The target was a bacterial ABM domain-containing protein.

Target sequence: MSNAGDRCIVVAFISPREGAFDQVKEILESVIPDVHEEPGCEFYALHEDTTGRLVFIEAWDSRELWINHTGLSAVATINERTTGLLATEPDVIEMYGLPVGGEKGVVPQTT

Starting nanobody binder, numbered sequentially: EVQLVESGGGLVQAGGSLGLSCSASGLLFDYIYTGWYRQAPGKQREFVARINVFGITLYADTVKGRFTISRDNAKNTVYLQMNSLKPEDTAVYYCSSGGSISNRYWGQGTLVTVSS

Predicted complex (target, then binder):
Amino acid sequence: MSNAGDRCIVVAFISPREGAFDQVKEILESVIPDVHEEPGCEFYALHEDTTGRLVFIEAWDSRELWINHTGLSAVATINERTTGLLATEPDVIEMYGLPVGGEKGVVPQTT
Amino acid sequence: EVQLVESGGGLVQAGGSLGLSCSASGLLFDYIYTGWYRQAPGKQREFVARINVFGITLYADTVKGRFTISRDNAKNTVYLQMNSLKPEDTAVYYCSSGGSISNRYWGQGTLVTVSS
């Protein structure tokens, strides 16, 4: 099943409990600089969706490097510090491109 | 075909302990997360605990400190040790593994009944 040589695109949905949005946001923000220095991180970008969830959109050079990221300190820190603050378990989705139409059909590369 | 098989459920007195296991067949630790979920009669299924391939864990608030999830990669098995059980822990416990929460493989469930 694995597309081990392909870029790994990830979307992670984090749902704060009512009243915890700012606390969760600050925790997630705190790990971002370290994640940017991890091997294979092309981008790791925090968003707020229109329903009050916090959402990471990520690109990694490979599935292996994304999996390696999940064993590094950022994920452990997020899990520990968000204890008691989340409405639901984070939903983490790995994805692999199905390109059509050239540049507009792929997630852009960063340099 | 992927199959997840839970075992270890049963009847236990409040304050007691019970260990559950989830054995995977087919293929399985290609998925980064494996976890436990539970559903009491008339309630929505709720998250209990999950563990990634490196052993990083996440627990629901209601079980943290009482339940421990662990994994044995050589046996393709994930365990849930449940201590200090309460009647409100009564539920069918499901093992689940796979991609998103909405698109995962699920076991058949094992019943845990905690009597007072």
């Amino acid at each position: 099943m694995s597309n081990a040589g392909d870029r790994c695109i990830v979307v992670a949905f984090i749902s704060p409990r009512e009243g915890a949005f700012d606390q969760v946001k600050e925790i997630l923000e705190s790990v971002i600089p370290d994640v940017h220095e991890e091997p294979g991180c092309e981008f790791y970008a925090l968003h707020e969706d229109t329903t009050g969830r916090l959402v990471f959109i990520e690109a990694w050079d490979s599935r292996e490097l994304w999996i390696n990221h999940t064993g590094l300190s950022a994920v452990a820190t997020i899990n520990e510090r968000t204890t008691g603050l989340l409405a639901t378990e984070p939903d983490v989705i790995e994805m692999y491109g199905l390109p059509v139409g050239g540049e507009k059909g792929v997630v852009p590369q960063t340099t | 075909e992927v199959q997840l098989v839970e075992s270890g459920g049963g009847l236990v007195q409040a304050g007691g302990s019970l260990g559950l296991s989830c054995s995977a067949s087919g293929l399985l630790f290609d998925y980064i997360y494996t976890g436990w979920y539970r559903q009491a009669p008339g309630k929505q299924r709720e998250f209990v605990a999950r563990i990634n391939v490196f052993g990083i864990t996440l627990y629901a608030d209601t079980v943290k400190g009482r339940f421990t999830i662990s994994r044995d990669n050589a046996k393709n098995t994930v365990y849930l040790q449940m201590n200090s059980l309460k009647p409100e822990d009564t539920a069918v416990y499901y093992c689940s593994s796979g991609g998103s929460i909405s698109n995962r493989y699920w076991g058949q469930g094992t019943l845990v009944t905690v009597s007072s």

All structures and binding effects described here were computed, not measured.

## Candidate 1

Asn52→Thr and Phe54→Thr altered the binder's CDR2, where Asn52 hydrogen-bonded to the backbone of target Thr70 and Phe54 lay against helical Ile67, Asn68, Thr70 and Gly71. With both introduced, predicted affinity fell, and the starting design remained the incumbent. The threonines only grazed the helix, and binder Ile56 lost contact with target Ala76. Short, branched side chains probably lacked the necessary reach.

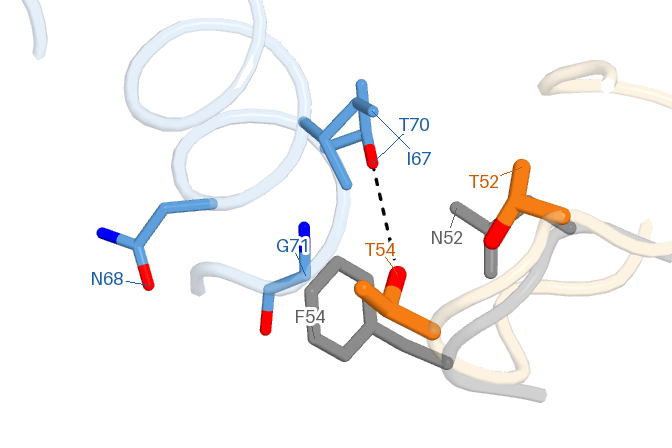
Phe54→Thr and Asn52→Thr beside target Ile67, Asn68, Thr70 and Gly71, with old side chains gray, new ones orange and target residues blue. Throughout, dashed lines are the polar contacts of just the one model drawn; the text goes by what most predictions agree on, which may be fewer bonds.

## Candidate 2

Tyr33→Gln replaced a CDR1 ring resting on target Val92, and Ser100→Ala changed a CDR3 residue that brushed the Asp91–Ile93 strand. The modelled interface was much less stable, and the pair was dropped. No reliable pose emerged. Glutamine may have covered the nonpolar valine poorly, although losing the serine hydroxyl could also have mattered.

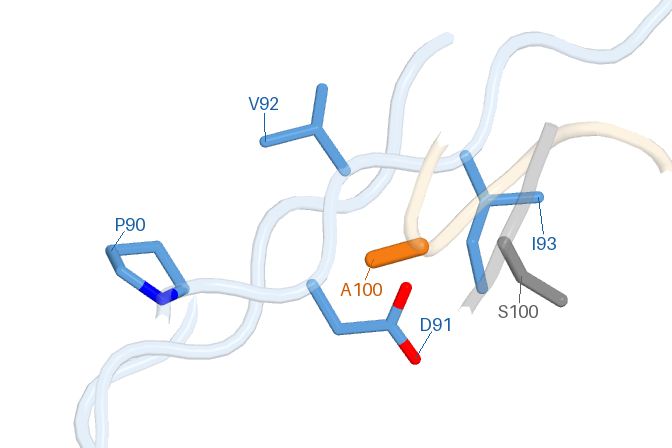
Ser100→Ala, overlaid on the incumbent's pose, beside target Pro90 to Ile93.

## Candidate 3

Ile32→Asp and Phe54→Leu changed residues facing the target helix: Ile32 contacted Trp66, Ile67 and Thr70, and Phe54 spanned Ile67 to Gly71. Predicted binding became far worse, so the incumbent stayed. The binder could not be placed with confidence. Burying a carboxylate against nonpolar groups is costly, and leucine may have been a poor substitute for a flat ring.

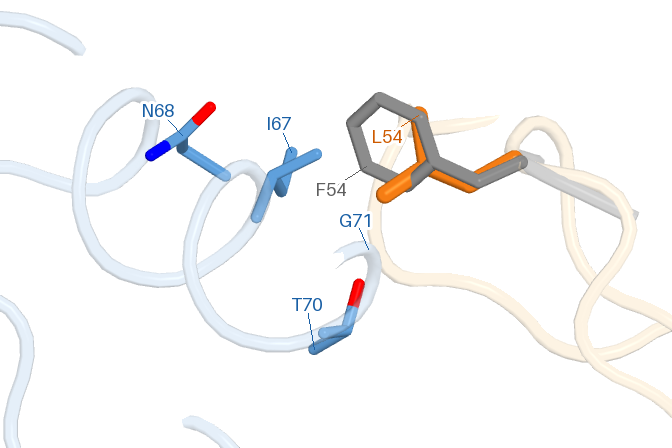
Phe54→Leu, overlaid on the incumbent's pose, beside target Ile67, Asn68, Thr70 and Gly71.

## Candidate 4

Thr57→Ile altered a CDR2 residue whose backbone hydrogen-bonded to target Asn79, while Ser100→Trp enlarged the side chain beside target Asp91–Ile93. Computed binding was severely impaired, and neither mutation was kept. The binding geometry was uncertain. Isoleucine could in principle retain a backbone bond, so crowding by tryptophan was one plausible cause.

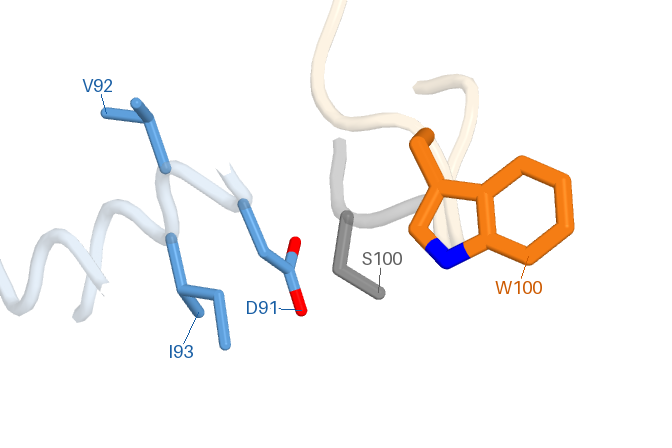
Ser100→Trp beside target Asp91, Val92 and Ile93.

## Candidate 5

Ile32→Pro replaced the CDR1 side chain touching target Trp66, Ile67 and Thr70, and Arg104→Tyr replaced a CDR3 residue salt-bridged to target Glu89. The variant was predicted to bind far less strongly and was discarded. It had no dependable pose. Either the lost charge pair or an altered CDR1 backbone could have been responsible.

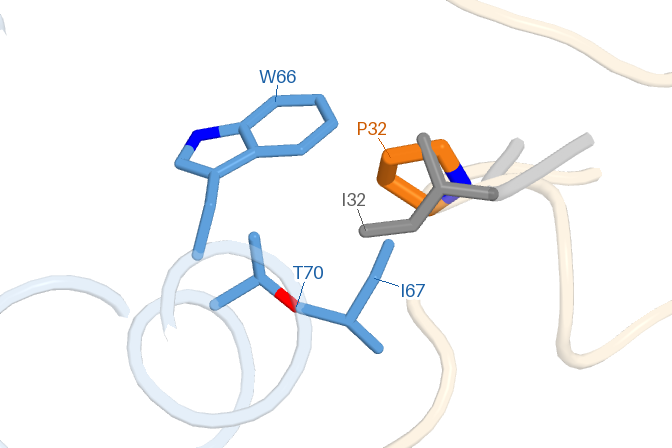
Ile32→Pro beside target Trp66, Ile67 and Thr70.

## Candidate 6

Tyr31→Lys changed a CDR1 residue without stable target contacts, and Ser100→Asn changed the serine skimming target Asp91–Ile93. Predicted affinity fell sharply, leaving the incumbent in place. No convincing complex was obtained, and the original contacts offered little explanation.

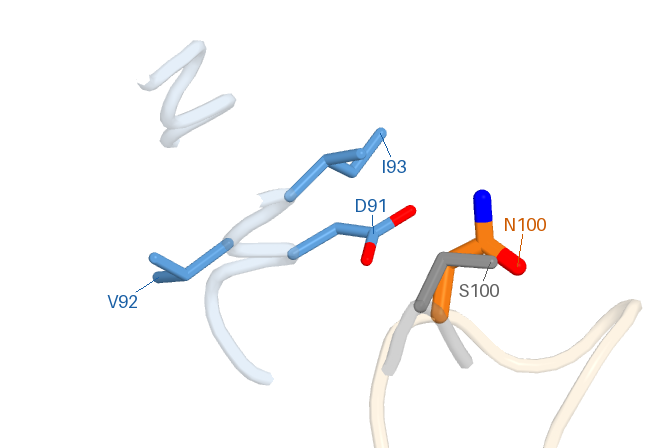
Ser100→Asn, overlaid on the incumbent's pose, beside target Asp91, Val92 and Ile93.

## Candidate 7

Ile32→Leu and Tyr33→Leu changed adjacent CDR1 residues, which contacted the target's Trp66 helix and Val92, respectively. The computed interface was far less stable, and both mutations were rejected. The pose was unresolved. Since leucine is also hydrophobic, side-chain shape probably mattered at one or both sites.

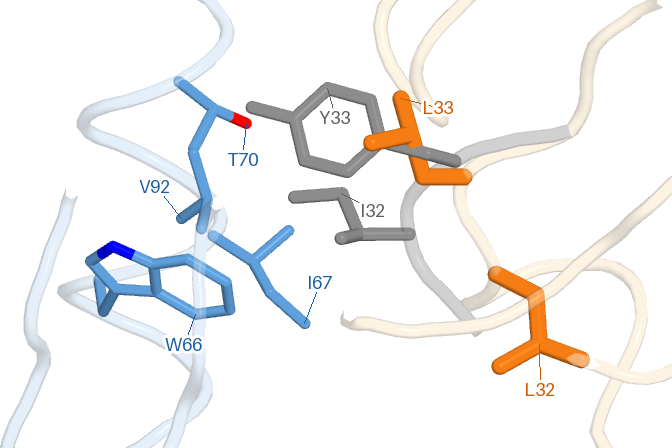
Ile32→Leu and Tyr33→Leu, overlaid on the incumbent's pose, beside target Trp66, Ile67, Thr70 and Val92.

## Candidate 8

Phe29→Ser replaced a CDR1 residue with no persistent target contact, and Ile32→Pro again replaced the isoleucine against target Trp66, Ile67 and Thr70. Predicted binding improved, and this design became the incumbent. Ser29 likewise made no steady contact, while Pro32 rested on Trp66 alone. The contacts did not explain the gain, though proline stacks well on aromatic rings and may have stiffened the loop. The contrast with candidate 5 suggested that Tyr104 had been harmful or that Pro32 needed Ser29.

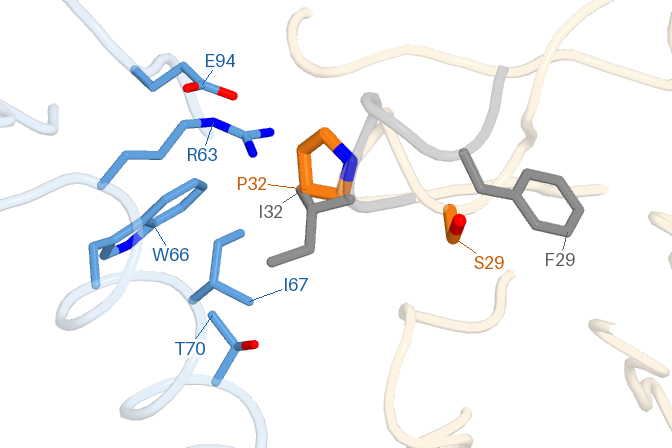
Ile32→Pro and Phe29→Ser, with target Arg63, Trp66, Ile67, Thr70 and Glu94.

## Candidate 9

Phe54→Trp enlarged the ring against target Ile67, Asn68, Thr70 and Gly71, and Arg104→Lys changed the residue that had paired with target Glu89 in the starting design. Modelled binding was greatly impaired, and the incumbent was retained. No trustworthy pose was found. Tryptophan may have been too large, and lysine preserves arginine's charge without its hydrogen-bonding geometry.

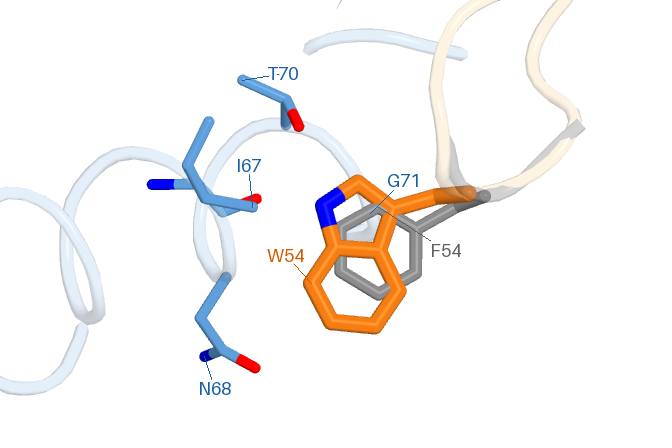
Phe54→Trp, overlaid on the incumbent's pose, beside target Ile67, Asn68, Thr70 and Gly71.

## Candidate 10

Tyr33→Phe removed the hydroxyl from the ring on target Val92, and Leu58→Ile reshaped a CDR2 residue touching target Asn79 and Pro90. The variant was expected to bind less strongly and was not adopted. Phe33 still covered Val92, but Ile58 no longer reached Pro90, and binder Thr57 lost its backbone bond to Asn79. Branching nearer the backbone at position 58 may have disturbed both interactions.

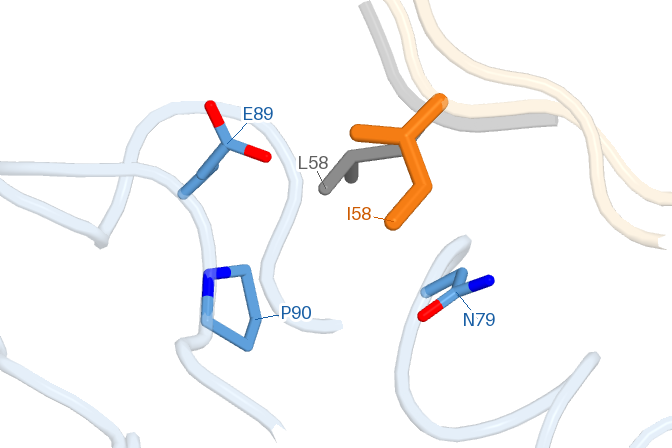
Leu58→Ile beside target Asn79, Glu89 and Pro90.

## Candidate 11

Pro32→Leu replaced the proline on target Trp66. Arg50→Pro replaced a CDR2 residue that formed a salt bridge with target Glu89 and a hydrogen bond to the Pro90 backbone. Predicted affinity dropped steeply, and the pair was set aside. The binder had no well-defined placement. Proline can supply neither of arginine's interactions and may also have distorted the binder's backbone.

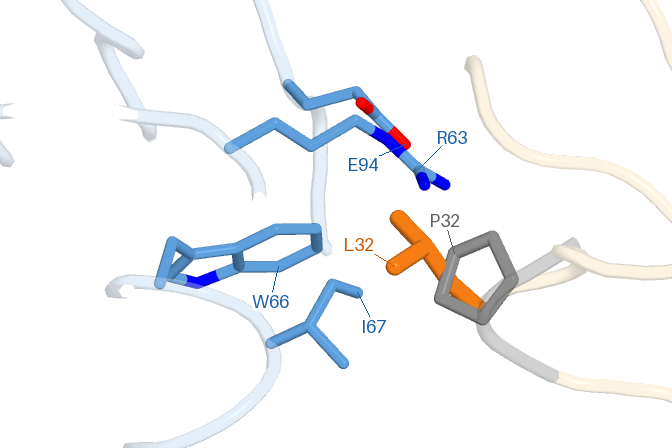
Pro32→Leu, overlaid on the incumbent's pose, with target Arg63, Trp66, Ile67 and Glu94.

## Candidate 12

Thr57→Asp changed the residue whose backbone bonded to target Asn79. Ile101→Leu changed a CDR3 residue that lay against target Glu89 and Asp91 and hydrogen-bonded to Asp91 through its backbone. The modelled interface was more stable, and this design became the incumbent, carrying Ser29 and Pro32 forward. Both new residues kept their predecessors' contacts, which left the gain unexplained. Leucine may have fitted more closely, or aspartate may have suited the local polar surroundings.

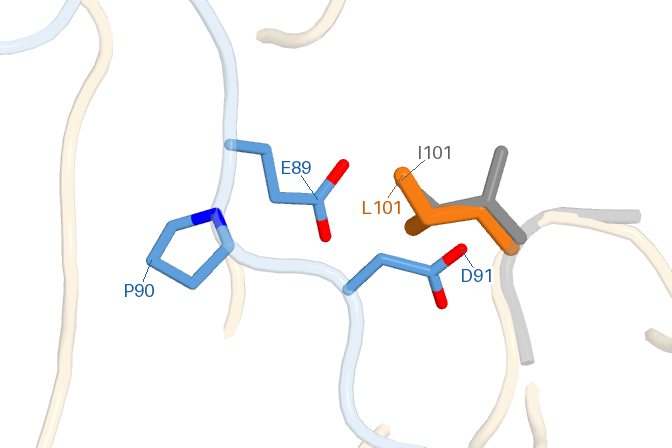
Ile101→Leu beside target Glu89, Pro90 and Asp91.

## Candidate 13

Asn52→Thr replaced the hydrogen-bond donor to the target's Thr70 backbone, and Arg104→Lys changed a residue that by now had no steady target contact. Computed binding became much worse, and the incumbent stood. No credible pose remained. Thr52 had failed to make that bond in candidate 1 but had still allowed a pose, so Arg104 may have had an indirect role.

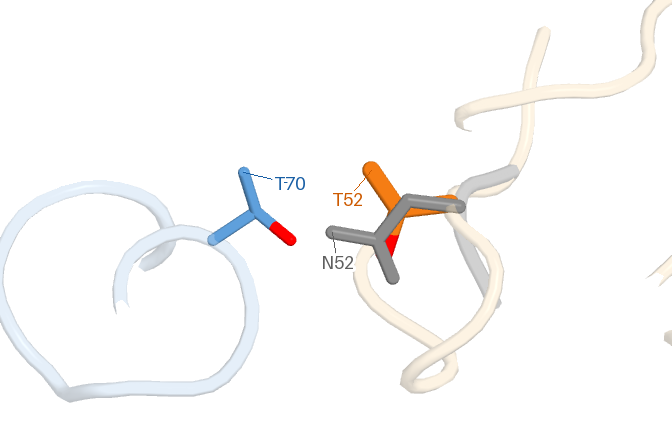
Asn52→Thr, overlaid on the incumbent's pose, beside target Thr70.

## Candidate 14

Pro32→Thr replaced the ring on target Trp66, and Ile56→Val shortened a CDR2 side chain that contacted helical Gly71, Val75 and Ala76 of the target. Predicted binding was heavily impaired, and neither mutation was retained. The complex could not be modelled reliably. A more flexible CDR1 and reduced nonpolar contact were both possible causes.

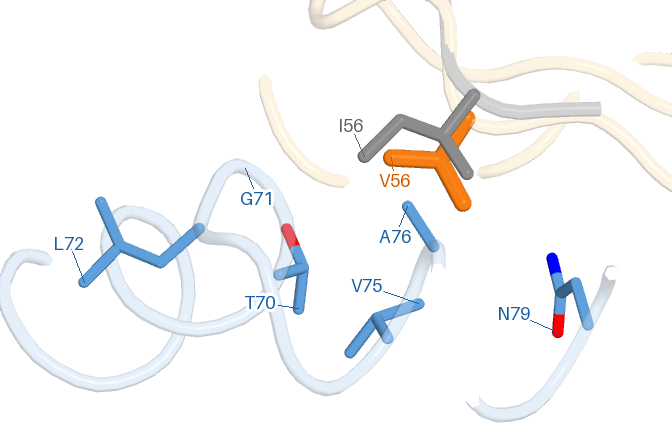
Ile56→Val, overlaid on the incumbent's pose, beside target Gly71, Val75, Ala76 and neighbors.

## Candidate 15

Asp30→Asn changed a CDR1 residue whose backbone bonded to target Arg63, and Gly99→Pro changed a CDR3 residue that grazed target Val92. The variant was predicted to bind much less strongly and was dropped. Its pose was indeterminate. Proline may have excluded a backbone conformation available to glycine, while asparagine removed a negative charge near Arg63.

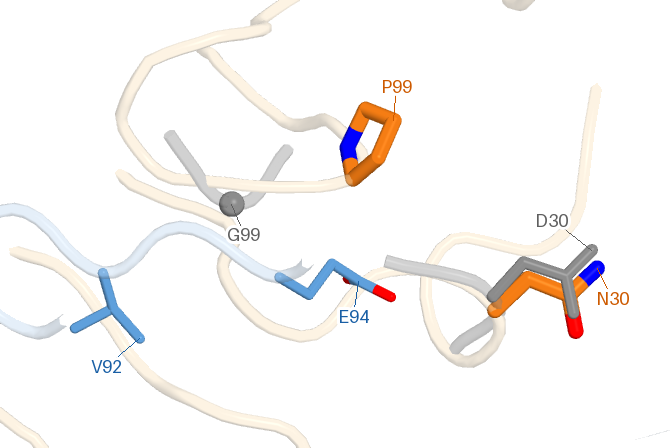
Gly99→Pro and Asp30→Asn, overlaid on the incumbent's pose, with target Val92 and Glu94.

## Candidate 16

Val53→Ile enlarged a CDR2 residue lightly touching target Ile67, and Ser100→Arg replaced a serine that now sat against target Ile93. Computed affinity fell markedly, and the incumbent was unchanged. No clear binding mode emerged. Despite the acidic target residues nearby, arginine may have been too bulky for this site.

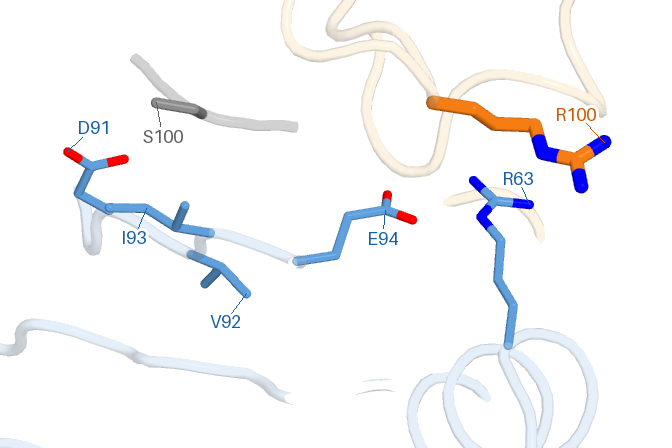
Ser100→Arg, overlaid on the incumbent's pose, with target Arg63 and Asp91 to Glu94.

## Candidate 17

Tyr33→Asp replaced the ring on target Val92, and Arg50→Tyr replaced the residue bonded to target Glu89 and the Pro90 backbone. The predicted interface was much less stable, and the pair was rejected. No pose could be assigned confidently. Removing a positive charge and adding a negative one probably suited this acidic stretch of the target poorly.

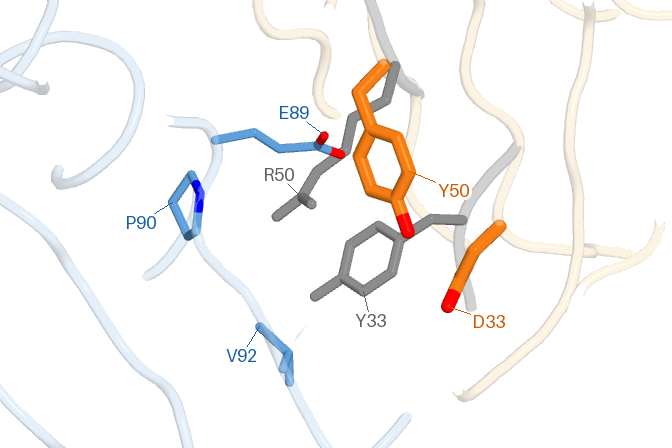
Arg50→Tyr and Tyr33→Asp, overlaid on the incumbent's pose, beside target Glu89, Pro90 and Val92.

## Candidate 18

Ile56→Val trimmed the side chain against target Gly71, Val75 and Ala76, and Ser100→Thr added a methyl group beside target Ile93. Modelled binding worsened, and the incumbent was kept. Thr100 still touched Ile93, whereas Val56 retained Val75 and Ala76 but lost Gly71, suggesting that isoleucine's extra length was useful. Because Val56 allowed a pose here, it probably did not account for candidate 14 alone.

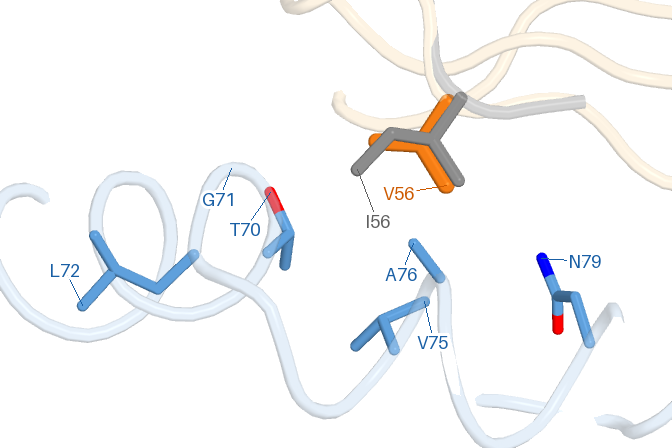
Ile56→Val beside target Gly71, Val75, Ala76 and neighbors.

## What the predictions favored

Candidate 12 was the best design overall. It carried Phe29→Ser, Ile32→Pro, Thr57→Asp and Ile101→Leu, had a confidently modelled interface, and was predicted to bind far better than the starting design.

Final sequence: EVQLVESGGGLVQAGGSLGLSCSASGLLSDYPYTGWYRQAPGKQREFVARINVFGIDLYADTVKGRFTISRDNAKNTVYLQMNSLKPEDTAVYYCSSGGSLSNRYWGQGTLVTVSS

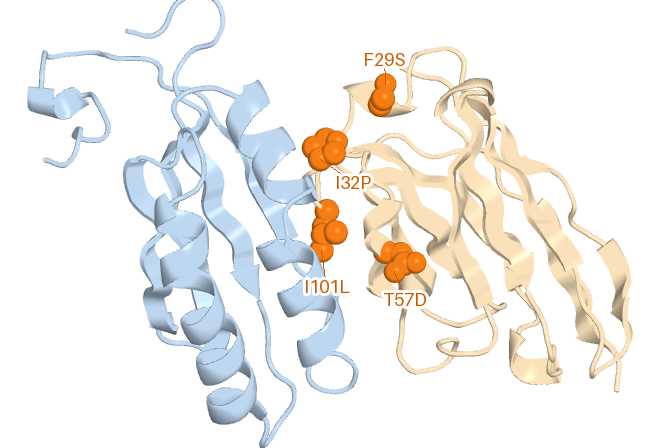
The final complex, with the target pale blue, the binder pale orange and side chains differing from the start as orange spheres.

Mutations were always paired, so preferences at individual positions remained inferences. Along the target's helices, the predictions favored binder Pro32, alongside Ser29, on Trp66; a phenyl ring at position 54 over Ile67 to Gly71; and the full length of Ile56 against Gly71, Val75 and Ala76. They also favored Asn52 for its bond to the Thr70 backbone, and Leu58 for bridging Asn79 and Pro90. The backbones of binder Asp30 and Asp57 bonded to target Arg63 and Asn79, respectively.

At target Glu89, the predictions favored a positive partner, binder Arg50, supported by framework Tyr37 and Phe47. Along the adjoining strand they favored Leu101 at target Asp91, aromatic Tyr33 on Val92 and a small serine at position 100 against Ile93. Framework Asp61 and Lys64, never varied, hydrogen-bonded to the target loop at Gly84 and Thr83, respectively.

The predictions argued against replacing binder Arg50 or Gly99, removing the ring at position 33, resizing Phe54, shortening Ile56, or putting bulky residues at position 100. Every design lacking Arg104 also fared poorly, even when that residue had no steady contact, so the absence of a contact did not make a position safe to change.